# Shaping a nanobody interface against GlcG

How can a binder grip a surface whose central loop has almost no side chains? This site on the bacterial Glc operon protein GlcG poses that problem. A stretch of glycine, alanine and serine offers backbone groups and hydroxyls, with hydrophobic patches and charged residues around it.

Target sequence: MDYTRTVHDLTLIAAQTLIDYGLQLATERNVKISIAIADRAGALLAFLRMDDAPMVTIDVAIGKAHSAALLNAPSKQFEDFINTGITSMVTTPNILPLQGGVPVIHKDHVVGAVGISGASGYVDNEIATILADYVK

Starting nanobody sequence: EVQLQESGGGLVQAGGSLRLSCAASGRTFSSYWMGWFRQAPGKEREFVAEIDKSGDNTYYADSVKGRFTISRDNAKNTVYLQMNSLKPEDTAVYYCAAIQEGYGAPAYWGQGTQVTVSS

Computed backbone of the complex, before any changes:
Amino acid sequence: MDYTRTVHDLTLIAAQTLIDYGLQLATERNVKISIAIADRAGALLAFLRMDDAPMVTIDVAIGKAHSAALLNAPSKQFEDFINTGITSMVTTPNILPLQGGVPVIHKDHVVGAVGISGASGYVDNEIATILADYVK
Amino acid sequence: EVQLQESGGGLVQAGGSLRLSCAASGRTFSSYWMGWFRQAPGKEREFVAEIDKSGDNTYYADSVKGRFTISRDNAKNTVYLQMNSLKPEDTAVYYCAAIQEGYGAPAYWGQGTQVTVSS
């Protein structure tokens, strides 16, 4: 009987690489954002808030990353559920139903997640998707 | 507290053009990103275009890039969507939205204006 198992999580080096690239993408788009990188369990691994990003983006970016890790799916999935009338989904614990959170998948395993807040939901989700795809 | 009213929809032949307007009333129009969304019958509402607070940066869905142009006039509290080279698949109700920074979700919606593109 095995009491432990091996799982794959993002490294700090990978998280920092994603943070640096996210800052570049935001600068190119002239947006002020917060970038959150979570591990496979949804716990915060790395975070950056650009100067002039609104303070609300801190918890929103972290919540989006956390949600994507827990769902093993983009946080947009829950936004779509609610927007199409399945409003009971707002009661799901610890899920922030706003697009901009995307799981990081490496060799078919979810190893972490990205959360972006500060632009529109569309731009947040675009940046999050680009970052999540960068580590394959 | 922001009310949005779209206008300029109608029936147009494929290849034609329309210009939509969205008049905003209420507080601080200039503090919102503004966007256009559309919903075809039996489909989910989809993103079309958006513009930041100052009007300096615009973003478009791939399906409309090069054909649609969003702009805003903060002195007139109005956002516009110029739609050129219209196709039948552009047929939808078009909604104007005011987008709250930080959350990234539309906070206020207009009532919509119908655009119908016939072949």

Nothing here was measured: the structures are models, and every effect on binding is a computed judgement of the modelled interface. Residues are numbered sequentially along each chain, not by an antibody scheme.

In the starting model, the nanobody's CDR3 lay along target residues S117 to G121, with its Y103 against the target's V56, V60 and L98. CDR1 and CDR2 met the target around S120, V31 and V123, while framework F47 rested on target Y122. Each trial made one swap in the template, meaning the best design so far, and was compared with it.

## Trial 1: Y59->D

Y59, in the binder's CDR2, hydrogen-bonded to the backbone of target R29 and packed against V123. With aspartate in its place, predicted binding was reduced, and the model could not place the nanobody reliably. A short, charged side chain is probably a poor substitute for a ring lying against valine.

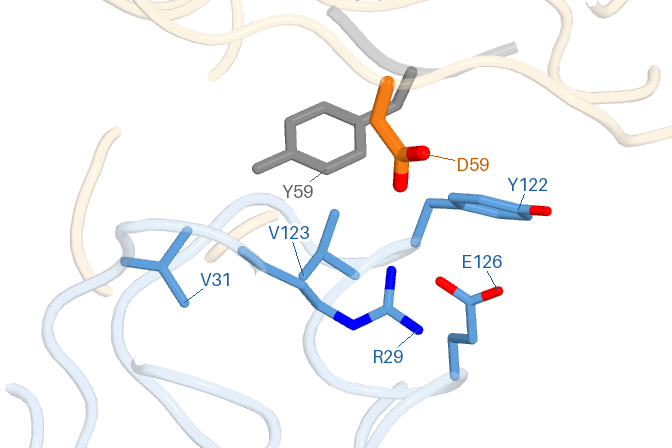
Y59->D, with the old side chain in gray, the new one in orange, and target R29, V31, Y122, V123 and E126 in blue. Here and below, any dashes link polar atoms that lie close in one sampled model; the discussion ignores those that don't recur across predictions.

## Trial 2: G102->L

The backbone of G102, in CDR3, formed a hydrogen bond with target S117. Computed binding went down when leucine replaced it, and no dependable pose emerged. A backbone that approaches the target this closely may leave no room for a side chain.

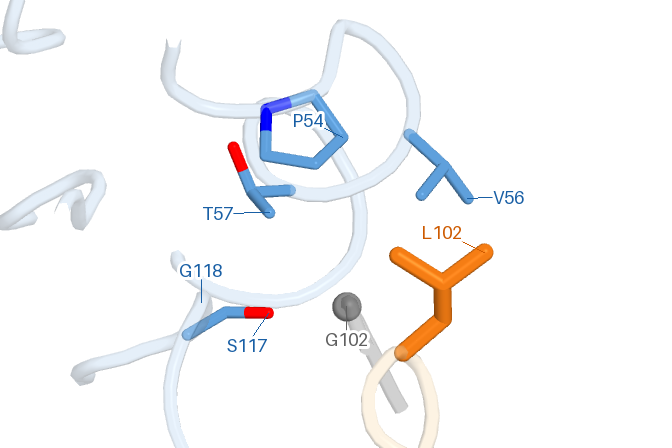
G102->L near target P54, V56, T57, S117 and G118.

## Trial 3: Y59->V

Valine replaced the tyrosine that touched target R29 and V123. This swap was expected to reduce affinity, and the binding geometry became uncertain. Valine is hydrophobic, but it likely lacks the reach and flat face of the ring.

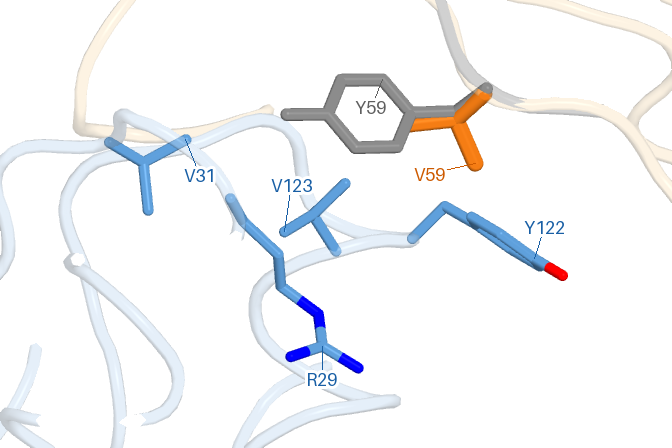
Y59->V, laid onto the earlier design's pose, with target R29, V31, Y122 and V123.

## Trial 4: A105->P

A105, in CDR3, only grazed target L98. Proline left predicted binding essentially unchanged, so the template kept alanine.

The proline packed against target E79, and binder G102 gained a backbone hydrogen bond with A119. However, binder Y103 lost contact with V60 and L98, and G104 lost its backbone bond with G121. These gains and losses may have roughly cancelled.

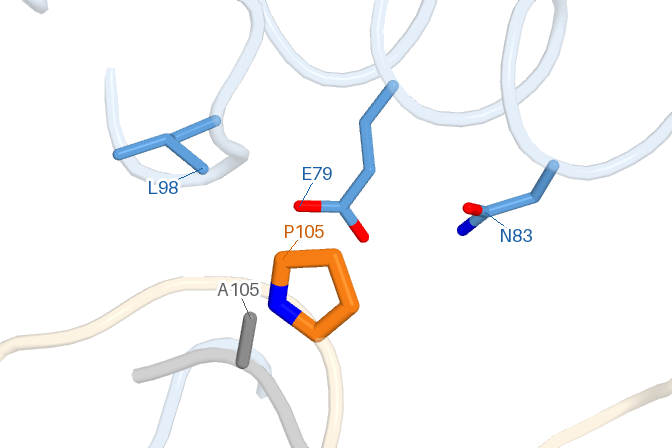
A105->P beside target E79, N83 and L98.

## Trial 5: W33->H

W33, in CDR1, lay against target V31, A119 and S120. Histidine lowered computed binding and gave no trustworthy model of the complex. Its smaller, more polar ring presumably could not cover the surface that the indole spanned.

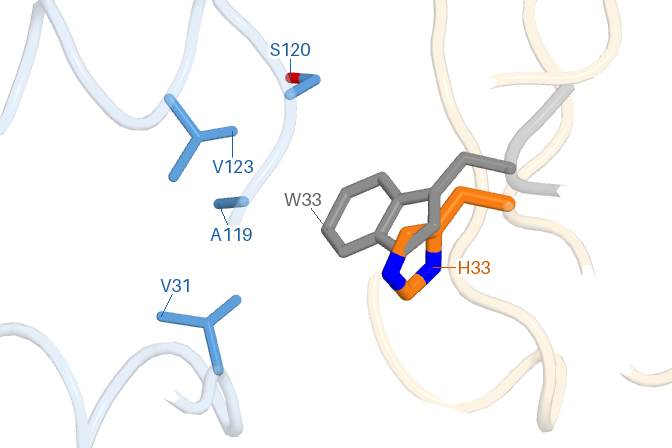
W33->H with target V31, A119, S120 and V123.

## Trial 6: Y59->L

Leucine took the place of the tyrosine contacting target R29 and V123. Predicted binding fell, leaving the nanobody's position unresolved. Leucine reaches farther than valine, so this result suggests that the site responds to aromatic shape as well as to hydrophobicity.

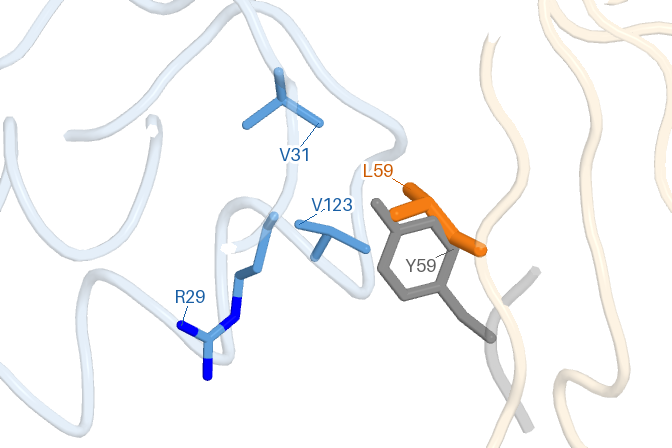
Y59->L near target R29, V31 and V123.

## Trial 7: G102->D

The glycine whose backbone bonded to target S117 became aspartate. The computed effect was weaker binding, without a well-defined pose. A polar side chain seemed to fit no better than a nonpolar one, and partly burying a charge could have added to the cost.

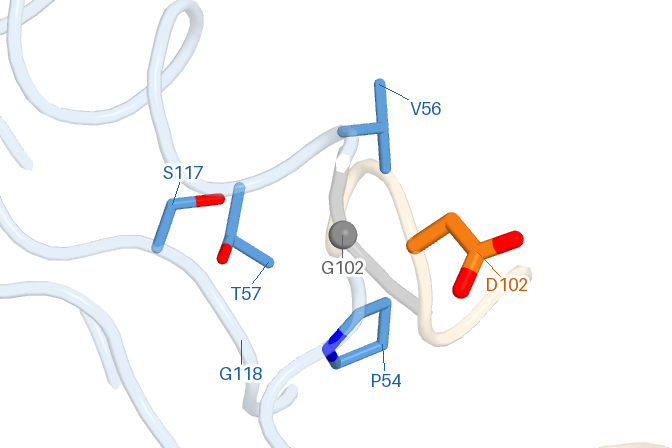
G102->D among target P54, V56, T57, S117 and G118.

## Trial 8: G102->A

Alanine added just a methyl group to the glycine at target S117. Predicted binding was reduced, and the model settled on no convincing arrangement. Either the space is too tight even for a methyl, or the loop needs backbone angles that glycine adopts most easily.

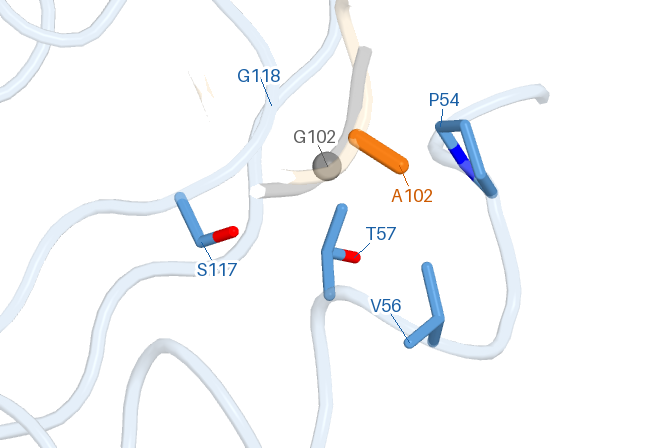
G102->A alongside target P54, V56, T57, S117 and G118.

## Trial 9: E101->R

E101, in CDR3, lightly touched target P54, V56 and G118. Reversing its charge with arginine was expected to reduce affinity, and the docking became unreliable. Such faint contacts do not explain the loss, though either charge or added length could have contributed.

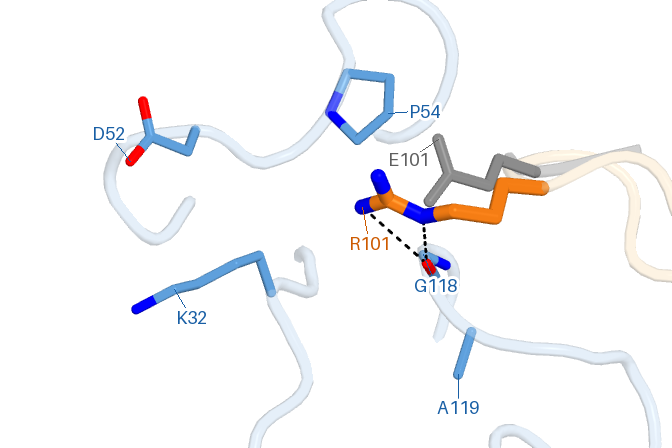
E101->R near target K32, D52, P54, G118 and A119.

## Trial 10: N57->K

N57, in CDR2, brushed target R29 and N30. With lysine there, computed binding went down and the complex was poorly defined. A new positive charge near the target's arginine may have been unfavorable.

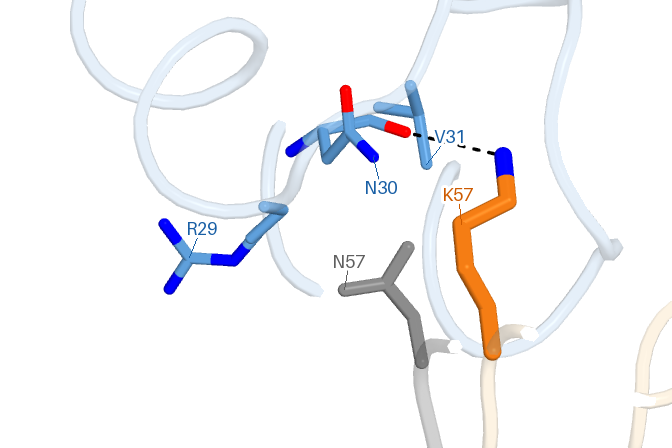
N57->K beside target R29, N30 and V31.

## Trial 11: A105->Y

Tyrosine replaced the alanine at the edge of target L98. Predicted binding dropped, with no credible placement of the nanobody. Since proline had been tolerated, the position may accept compact residues but lack space for a large ring.

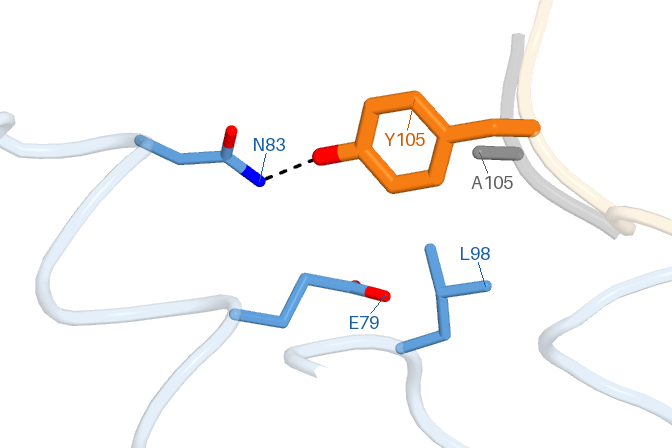
A105->Y with target E79, N83 and L98.

## Trial 12: G104->R

G104, in CDR3, shared a backbone-to-backbone hydrogen bond with target G121. Arginine reduced predicted binding and left the pose in doubt. Two glycines can approach very closely, and a long, charged side chain probably obstructed that approach.

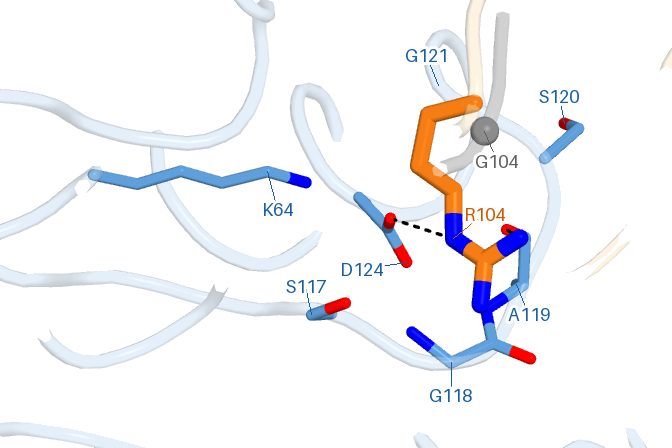
G104->R near target K64, S117 to G121, and D124.

## Trial 13: G102->F

Phenylalanine was put in place of the glycine bonded to target S117. Computed binding declined, and no reliable complex was obtained. Small, branched, acidic and aromatic replacements had now all fared worse, pointing to a need for glycine itself.

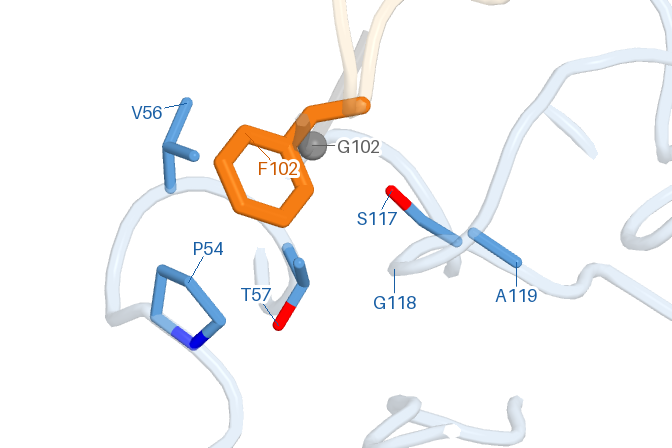
G102->F among target P54, V56, T57, S117, G118 and A119.

## Trial 14: E50->L

E50, in CDR2, hydrogen-bonded to target S120. The swap to leucine was expected to weaken binding, and the model lost confidence in the pose. Leucine's side chain cannot accept a hydrogen bond, so the serine was likely left without its partner.

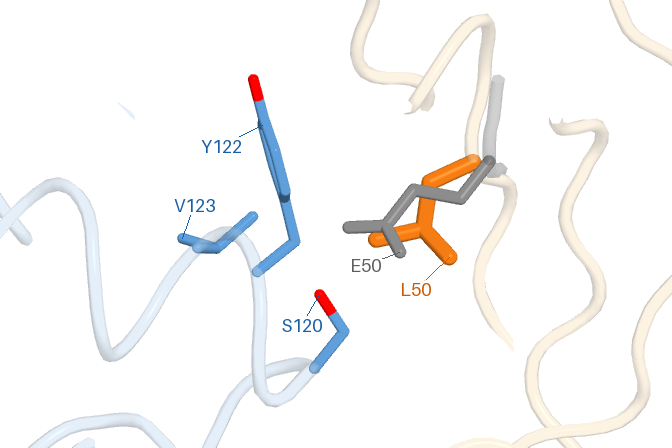
E50->L with target S120, Y122 and V123.

## Trial 15: I99->E

I99, in CDR3, packed against target S120. With glutamate, predicted binding was improved, and this design became the template.

E99 kept the packing and added a hydrogen bond to the backbone of target G121. Binder W33 gained contact with V123, and Y59 with Y122. In exchange, binder Y103 drew away from V60 and L98, and G104 lost its bond with G121. A carboxylate may suit this polar loop better than isoleucine does, although the wider shifts make the gain hard to assign to one bond.

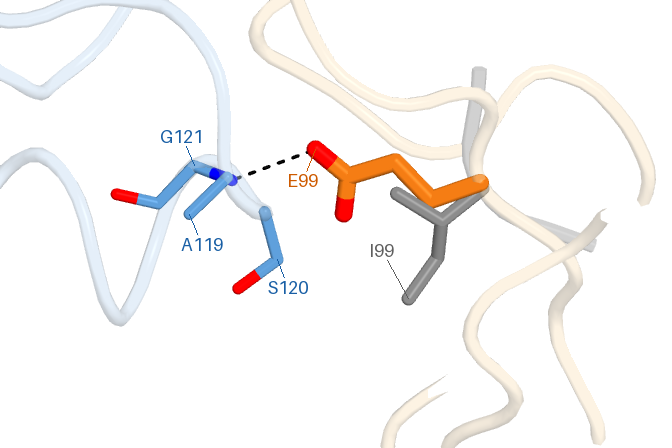
I99->E beside target A119, S120 and G121.

## Trial 16: Y59->F

In the template carrying E99, Y59 packed against target Y122 and V123 and no longer showed its hydrogen bond to R29. Phenylalanine removed only the hydroxyl. Computed binding went up, and F59 was carried forward with E99.

The new ring packed against target R29 and V123. Together with the aspartate, valine and leucine results, this suggests that the aromatic ring was the useful part of tyrosine. The hydroxyl was dispensable, at least with E99 present.

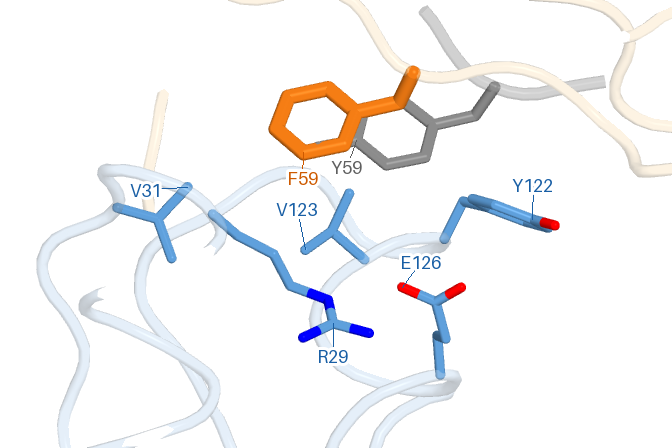
Y59->F with target R29, V31, Y122, V123 and E126.

## Trial 17: E50->D

Aspartate shortened by one carbon the side chain that hydrogen-bonded to target S120. The swap was expected to enhance affinity, and it joined E99 and F59 in the template.

D50 kept the bond to S120. Binder E101 now packed against target P54, and Y103 regained V60 and L98, while E99 lost its contacts with S120 and G121. Unlike leucine, aspartate preserved the hydrogen-bond acceptor, and its shorter reach may have let CDR3 settle differently.

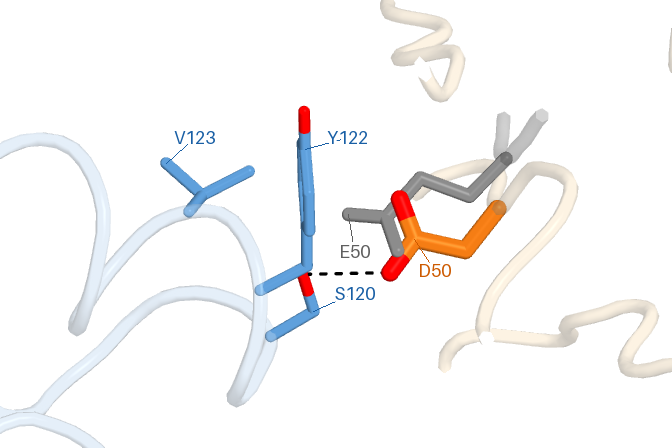
E50->D near target S120, Y122 and V123.

## The resulting design

The best design combined I99->E, Y59->F and E50->D. Its predicted binding was greatly improved over the start, although the modelled interface was only moderately confident.

Final nanobody sequence: EVQLQESGGGLVQAGGSLRLSCAASGRTFSSYWMGWFRQAPGKEREFVADIDKSGDNTFYADSVKGRFTISRDNAKNTVYLQMNSLKPEDTAVYYCAAEQEGYGAPAYWGQGTQVTVSS

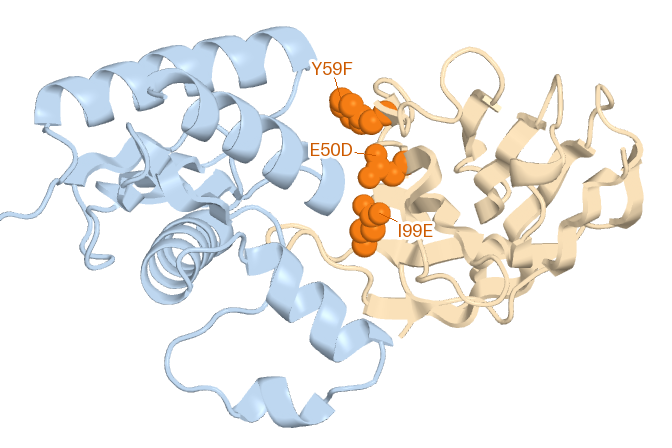
The final complex, with the target in pale blue, the binder in pale orange, and the side chains that differ from the start as orange spheres.

## What this target wants from a binder

The predictions favored a close backbone fit along the target's central loop. In the final model, binder G102 bonded to S117 and G104 to G121, and every tested replacement of either glycine reduced predicted binding. Target S120 was best served by a short carboxylate at binder position 50. Glutamate was preferred to isoleucine at position 99, though its direct contacts did not persist, so its final role is uncertain.

Aromatic side chains supplied much of the surrounding packing. Binder W33 covered target A119 and S120, and F59 lay against V31 and V123, each outperforming the smaller residues tried there. Binder Y103 packed on V56, V60 and L98, and F47 on Y122, but neither was varied. Framework E44 also went untested, and it remained near the like charge of target D80.

The predictions argued against any side chain at binder position 102, arginine at 101 or 104, lysine at 57, a large ring at 105, a nonaromatic residue at 59, and a nonpolar one at 50. Overall, they favored glycines where the backbones meet, an acidic partner for S120, and broad rings on the hydrophobic patches to either side.